The starting design is a nanobody modelled against a bacterial alkylhydroperoxidase AhpD family core domain-containing protein, sitting across a mostly helical surface. Every structure here is computed, and every verdict on binding comes from calculation rather than experiment. Numbering runs sequentially along each chain, without an antibody scheme.

Target: MVGVRHFQYSRLKELSNHHEGAFHAFVDFDQKSMKDGAISAKDKELIAVASAHTTGCPYCIDVHTKGAKQQGATKEEVAEAIFVATALKAGSAIAHSVNALNAYDE

Starting nanobody: EVQLVESGGGLVQAGDSLRLSCTASGRSLSSYTPAWFRQAPGKEREFVSVIWWVDGDTDYADSVRGRFSISADSAKNTVYLQMNSLKPEDTAVYYCAVTRYYGLPGYGKEKYYDHWGQGTQVTVSS

Structure prediction before any mutation:
């Protein structure tokens, strides 16, 4: 089966041809950010999955879930990353309640 | 540390087929994105093909699209390049390379690959 990723990202390859310097500087930055370091490449991909869920980028979710799997992450680990992001998104609504309560009491 | 050994090169006639192998040791290839590059005499090393283990997706340089096919066998820790309808301009040293980086935009550039094999010579006579 031809992957959606191949079709989906062909326009990004074309974009790189129109400004190679900027595009490859970003790719270089991203590659360096995602390497093994104090945090393993696997855990960085799981962090990226959680982050993508908070930013709402479906392409980022696809790329980083596949990257996490390549680094040995289990489906269970991916699910836990998603629930961390869920907790934080939901938690922000509760945290913002102080602003509403303060406004009400003014 | 991963080590890569290419094999299967040789001298063939134009129109022939040849299959290259790249076998990894030290680590599983499934933790990497493997690619093939080639370097013709007097030329810079150029991208040939890439495969992503996670979903089996592939990409090819335009000069080989439709003639070459990349595949992988996780049980043998090996990636293959099937080269059909070979032309004299396919003559080159073929290199296997891998990166732990997962992403489309950089895979065509050699600087994004961390580990390289020693290469195998393919010569296509007219």
């Amino acid at each position: 089966m031809v992957g959606v990723r191949h079709f989906q990202y062909s326009r990004l390859k074309e974009l790189s041809n129109h400004h190679e310097g900027a595009f490859h500087a970003f790719v270089d930055f991203d590659q360096k950010s995602m390497k093994d370091g104090a945090i393993s490449a696997k855990d960085k991909e799981l962090i990226a999955v959680a982050s993508a869920h908070t930013t709402g980028c479906p392409y980022c979710i696809d790329v980083h879930t596949k990257g996490a799997k390549q680094q040995g992450a289990t489906k269970e680990e991916v699910a836990e990353a998603i629930f961390v992001a869920t907790a934080l998104k939901a938690g922000s609504a509760i945290a913002h309640s102080v602003n509403a309560l303060n406004a009400y009491d003014e | 540390e991963v080590q890569l050994v290419e094999s299967g090169g040789g001298l063939v006639q134009a129109g022939d087929s040849l299959r290259l192998s790249c076998t990894a040791s030290g680590r599983s290839l499934s933790s990497y994105t493997p690619a093939w590059f080639r370097q013709a005499p007097g030329k810079e090393r150029e991208f040939v093909s890439v495969i992503w283990w996670v979903d089996g997706d592939t990409d090819y340089a335009d000069s080989v699209r439709g003639r070459f096919s990349i595949s992988a066998d996780s049980a043998k820790n090996t990636v293959y390049l099937q080269m059909n309808s070979l032309k004299p301009e396919d003559t080159a040293v073929y290199y296997c390379a891998v990166t732990r980086y997962y992403g489309l935009p950089g895979y065509g550039k050699e600087k994004y690959y961390d580990h390289w094999g020693q290469g195998t010579q393919v010569t296509v006579s007219s």

In CDR3, Y102 lies against target R5, V63, K66, G67 and Q70, while Y101 and Y112 cover the stretch from target H24 to Q31. CDR2's D55 forms a salt bridge with target K66, and CDR1's T33 hydrogen-bonds to target Q70. Each design below modifies the running best, initially this one, and is compared with it.

## Design 1

T99→Q in CDR3 makes predicted binding weaker. The threonine only grazes target Q31 and Q70, and with glutamine the complex cannot be placed reliably. Such light contacts do not explain the loss. The edit is dropped.

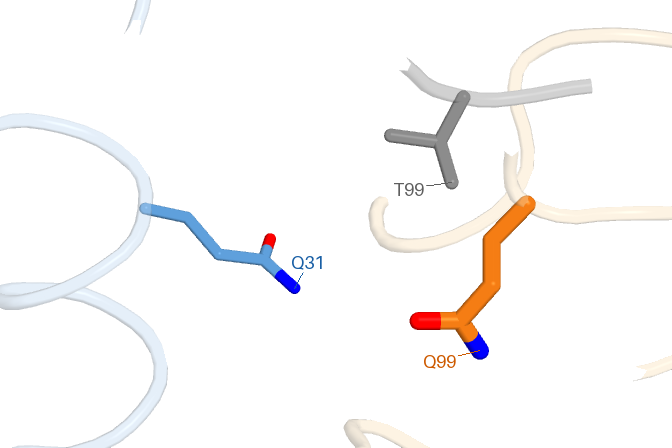
T99→Q near target Q31, with the old side chain gray, the new one orange and target residues blue. The close-ups each come from a single predicted structure, whose polar contacts are dashed; the text follows the consensus of the predictions, so the two can differ.

## Design 2

With Y32→I + Y101→R + L104→K, spanning CDR1 and CDR3, predicted binding is much weaker. Y101 normally hydrogen-bonds to target D30 and rests against D30 and Q31, while the other two are peripheral. The new model has no dependable binding geometry, so no single edit can be blamed, and the set is discarded.

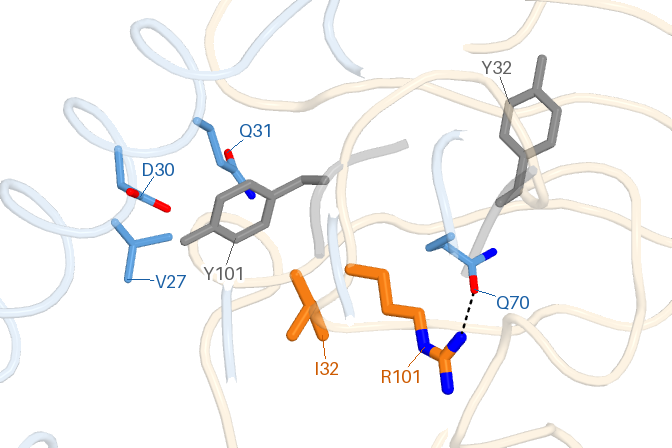
Y101→R and Y32→I with target V27, D30, Q31 and Q70.

## Design 3

D57→E + L104→N, in CDR2 and CDR3, leaves predicted binding about the same. Position 57 loses its contact with target H6, and 104 trades a faint touch on target Y9 for equally faint ones on V27 and Q31. Neither position seems to contribute much here. The starting design stays.

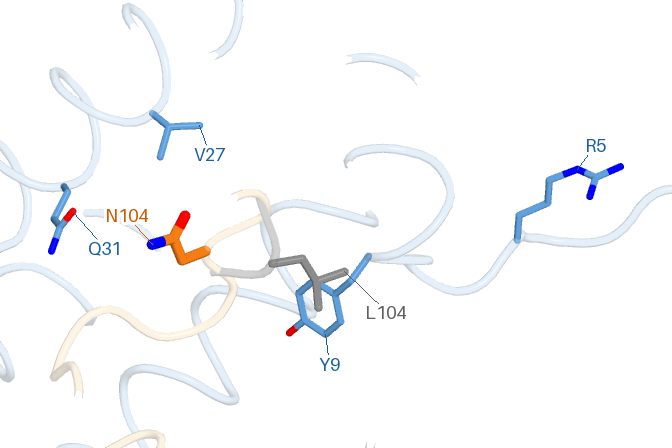
L104→N with target R5, Y9, V27 and Q31.

## Design 4

Predicted binding is far weaker for W52→Q + Y102→R, in CDR2 and CDR3. Both original rings meet target R5, and Y102 also covers the helix from V63 to Q70. No trustworthy arrangement emerges without them. Arginine beside target R5 and K66 could be repelled, though the edits are not separated. Neither is kept.

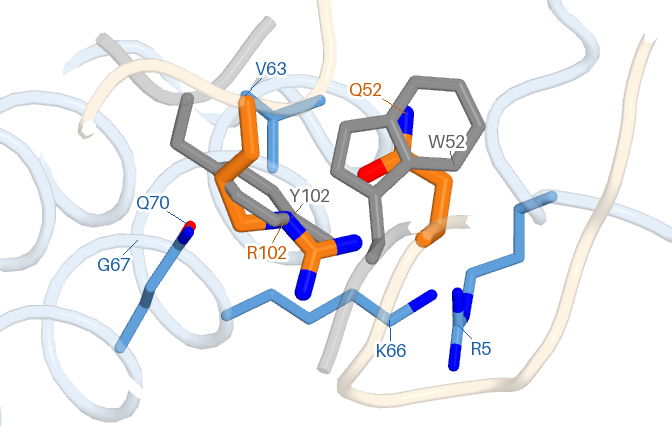
Y102→R and W52→Q with target R5, V63, K66, G67 and Q70.

## Design 5

Y32→I + G103→S + G108→W, in CDR1 and CDR3, gives stronger predicted binding. G108 has no lasting contact, whereas tryptophan reaches target K13 and F23, where a large ring suits a lysine's aliphatic stem and an aromatic neighbour. S103 adds a backbone hydrogen bond to target Q31, and I32 stays marginal. Binder Y101 shifts from target D30 and Q31 to K35.

The new nonpolar contact plausibly helps, but the credit belongs to the set, which becomes the running best.

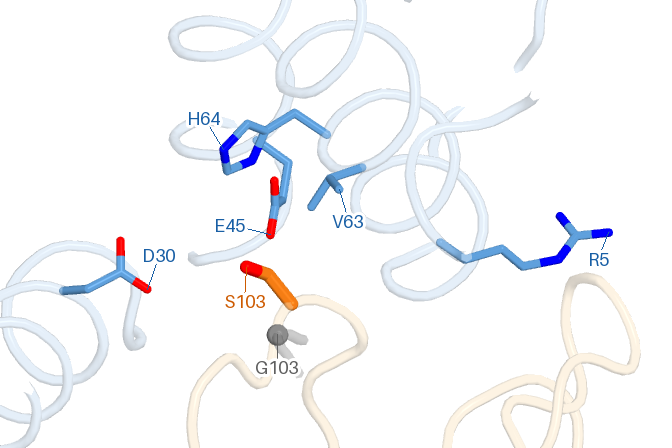
G103→S with target R5, D30, E45, V63 and H64.

## Design 6

V54→F + D57→G + Y107→N, across CDR2 and CDR3, yields weaker predicted binding. Phenylalanine contacts target K69 and Q70 where valine meets K66 and Q70. Asparagine gives up the tyrosine's contact with target Y9, position 57 stays uninvolved, and binder S103 loses its hydrogen bond. These losses may add up, and the edits are dropped.

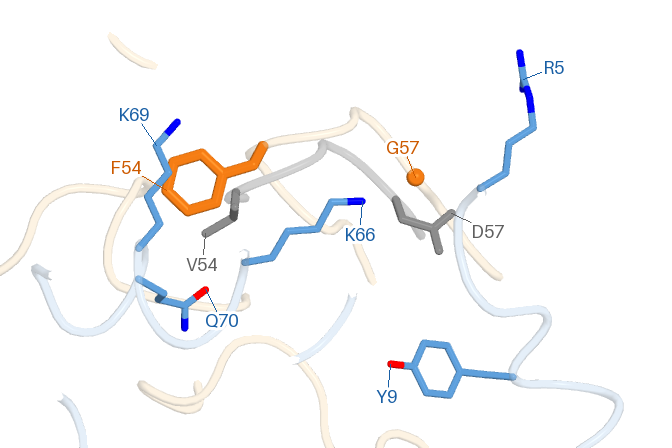
V54→F and D57→G with target R5, Y9, K66, K69 and Q70.

## Design 7

After D114→N in CDR3, predicted binding is essentially unchanged. The aspartate only skims target K35, and asparagine makes no consistent contact. That charge apparently matters little, and the running best stands.

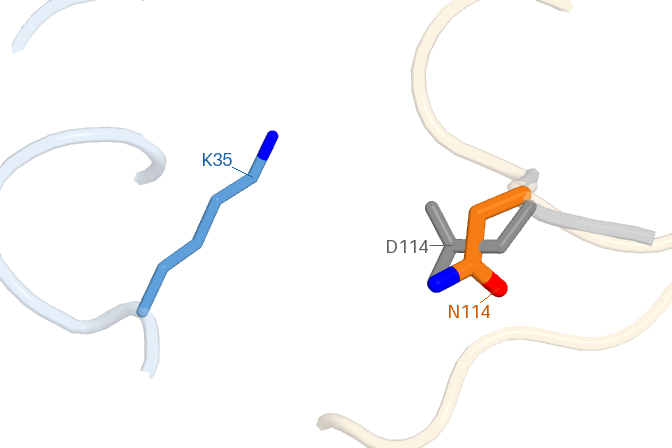
D114→N beside target K35.

## Design 8

D57→F + T99→S + G106→M, in CDR2 and CDR3, makes predicted binding much weaker. None of the original residues does more than brush the target, yet the model no longer settles on a binding mode. Methionine might crowd target V27 or restrict a turn that glycine allows, but the contacts cannot establish that. All three are discarded.

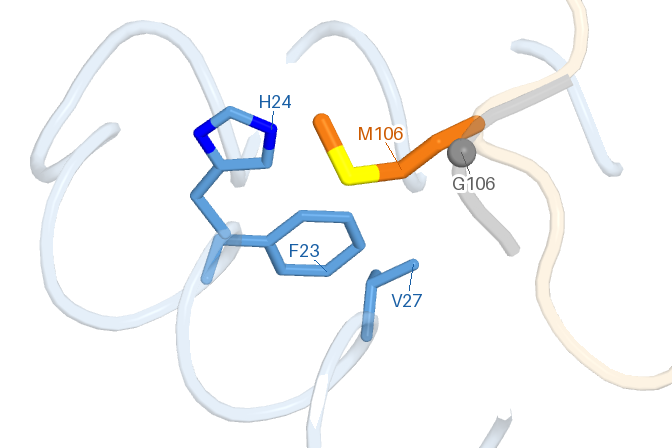
G106→M with target F23, H24 and V27.

## Design 9

Predicted binding is stronger with L104→K + P105→L in CDR3. The proline hovers at the edge of a largely hydrophobic patch, while leucine settles against target L12, F26 and V27. K104 lies along target Y9, which binder W52 and Y107 release.

A branched hydrocarbon suits that patch, and lysine's long stem can rest on a ring, so either edit may contribute. This is the new running best.

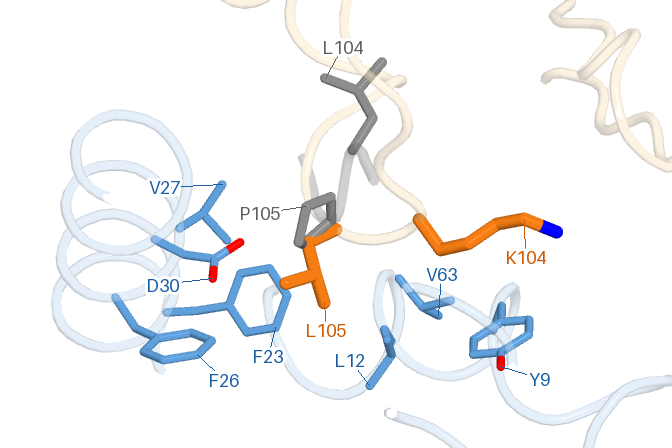
P105→L and L104→K with target Y9, L12, F23, F26, V27, D30 and V63.

## Design 10

T99→Q + Y101→R + E110→D, all in CDR3, produces stronger predicted binding. Y101 sits against target K35 and A41, but arginine forms salt bridges with target D30 and E45 and lies along M34. Q99 and D110 contribute little directly. Binder K111 also gains a salt bridge to target D28, although L105 loses L12.

Charge pairing is the likeliest explanation. However, Q99 alone and R101 in another combination fared poorly on the starting design, so their value probably depends on the surrounding loop. All three edits carry forward.

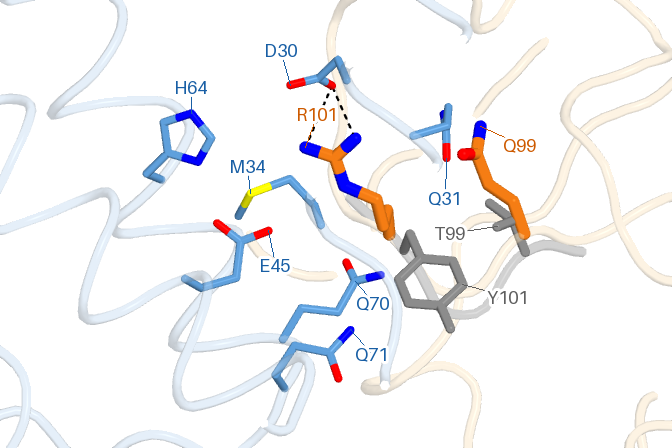
Y101→R and T99→Q with target D30, Q31, M34, E45, H64, Q70 and Q71.

## Design 11

For Y102→W + Y107→W in CDR3, predicted binding is far weaker. W102 covers the same target residues as tyrosine, and W107 makes fuller contact with target Y9 and S10. Elsewhere, binder K111 and Y112 lose their polar bonds to target D28, and R100 loses its backbone bond to Q70. The bulkier rings may displace the rest of the loop. Both are dropped.

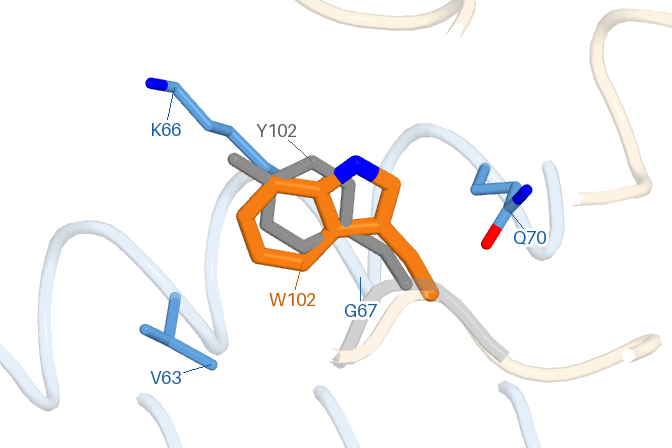
Y102→W with target V63, K66, G67 and Q70.

## Design 12

W53→I in CDR2 results in stronger predicted binding. Neither side chain keeps a contact with the target, so the interface offers no direct explanation. An effect on loop shape is possible. The edit joins the running best.

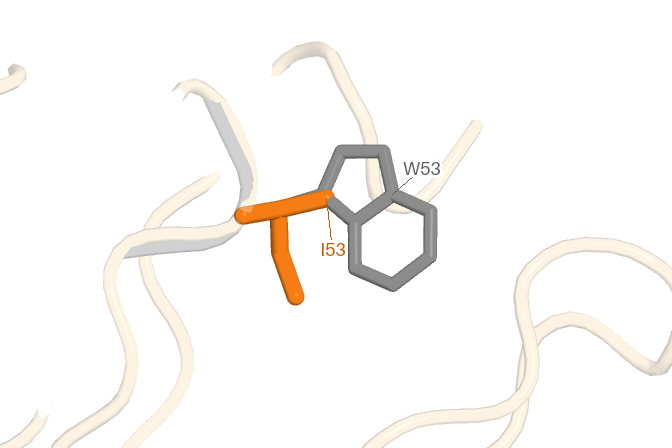
W53→I, with no target residue close enough to draw.

## Design 13

Predicted binding becomes weaker with S31→P + S103→D, in CDR1 and CDR3. Both positions stay at the fringe, but binder R100 loses a salt bridge it now makes with target D36, V54 leaves K66, and Y102 leaves Q70. A rigid proline or an added negative charge could be shifting the loops. Neither is retained.

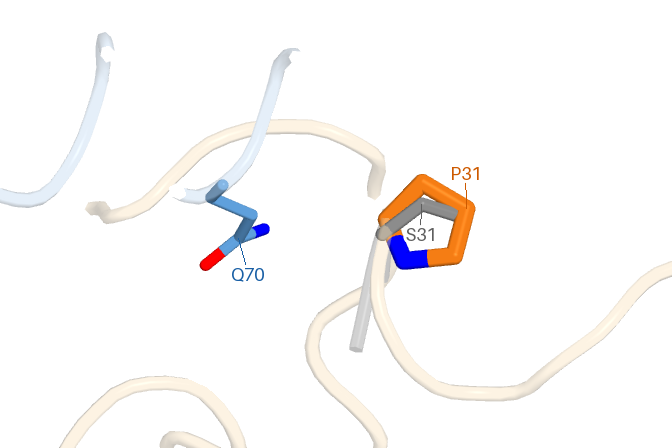
S31→P beside target Q70.

## Design 14

R100→E + R101→Y + K109→S in CDR3 leads to weaker predicted binding. The arginines' salt bridges to target D36, D30 and E45 disappear, with Y101 meeting Q31 instead. S109 hardly reaches target H24, which lysine lies against, and the polar bonds to target D28 also go. Removing three positive charges probably suits this acidic surface poorly. The running best is unchanged.

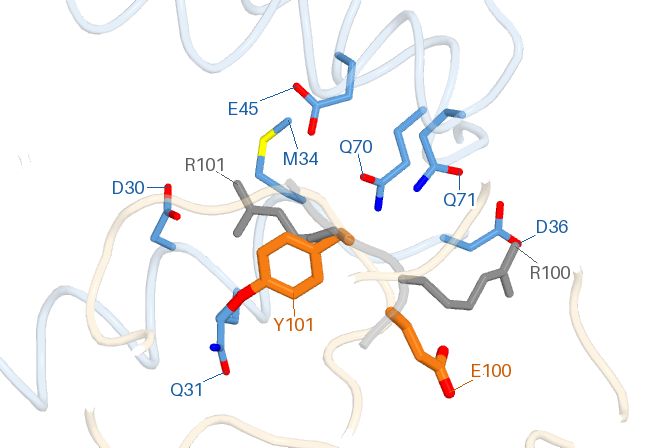
R101→Y and R100→E with target D30, Q31, M34, D36, E45, Q70 and Q71.

## Design 15

With T33→N + K109→D + Y112→H, in CDR1 and CDR3, predicted binding is much weaker. N33 preserves the hydrogen bond to target Q70, but D109 loses target H24. The smaller histidine at 112 touches target H24 and V27, giving up tyrosine's hold on D28 and Q31. Binder R100 also loses D36. The CDR3 losses look the likelier cause, and the set is dropped.

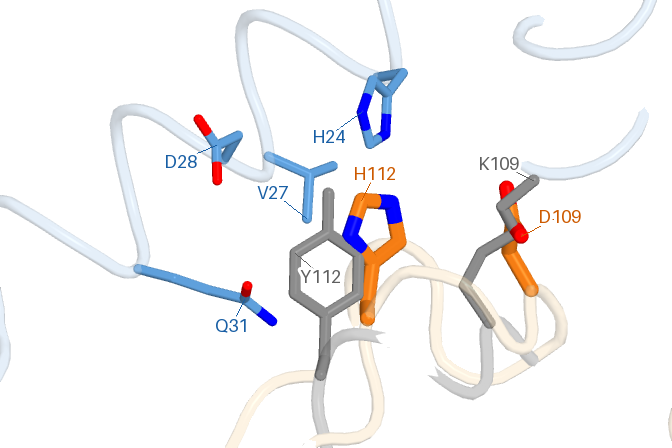
Y112→H and K109→D with target H24, V27, D28 and Q31.

## Design 16

R101→S + Y102→K + Y107→D in CDR3 leaves predicted binding far weaker. The edits remove the arginine bridging target D30 and E45 and the ring covering V63 to Q70, along with a peripheral tyrosine. The complex cannot be positioned with confidence, plausibly because two neighbouring anchors go at once. None is kept.

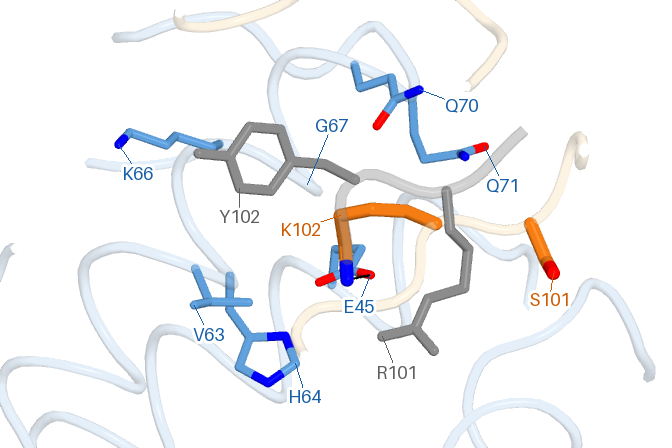
Y102→K and R101→S with target E45, V63, H64, K66, G67, Q70 and Q71.

## Design 17

D59→E + R100→L + G106→A, in CDR2 and CDR3, gives weaker predicted binding. Leucine cannot pair with target D36, and the backbone bonds to Q70 and Q71 vanish too. A106 gains contact with target V27 as binder L105 loses it, and E59 stays marginal. As in design 14, losing R100 is a reasonable suspect. These edits are dropped.

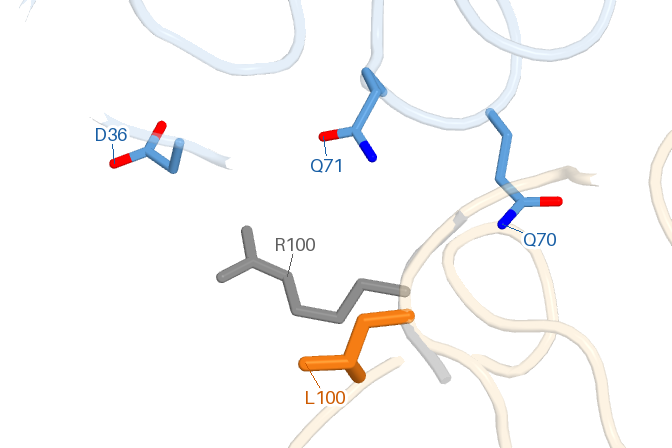
R100→L with target D36, Q70 and Q71.

## What this target wants

The overall best is design 12, carrying Y32→I + W53→I + T99→Q + Y101→R + G103→S + L104→K + P105→L + G108→W + E110→D. Its predicted binding is much stronger than the starting design's, though the modelled interface is only moderately certain.

Final nanobody: EVQLVESGGGLVQAGDSLRLSCTASGRSLSSITPAWFRQAPGKEREFVSVIWIVDGDTDYADSVRGRFSISADSAKNTVYLQMNSLKPEDTAVYYCAVQRRYSKLGYWKDKYYDHWGQGTQVTVSS

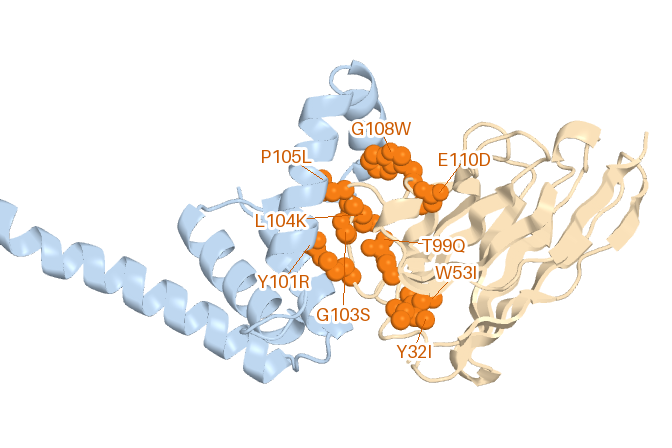
The final complex, with the target pale blue, the binder pale orange and side chains that differ from the start as orange spheres.

The predictions favor a CDR3 that brings positive charge to the target's acidic residues: R100 to D36, R101 to D30 and E45, and K111 to D28. They also favor nonpolar contact from L105 at target F26 and V27, W108 at K13, F23 and H24, and the lysine stems of K104 and K109 at Y9 and H24.

Tyrosine is the preferred residue at 102, against the target's V63 to Q70 helix, and at 112, against V27, D28 and Q31. Outside CDR3, a hydrogen-bonding side chain at 33 meets target Q70, while compact V54 and acidic D55 engage K66.

The predictions argue against stripping CDR3's positive charges, replacing either of those tyrosines, or adding bulk that disturbs existing polar bonds. Most of this evidence comes from combined edits, so the preferences are best applied within the loop that produced them.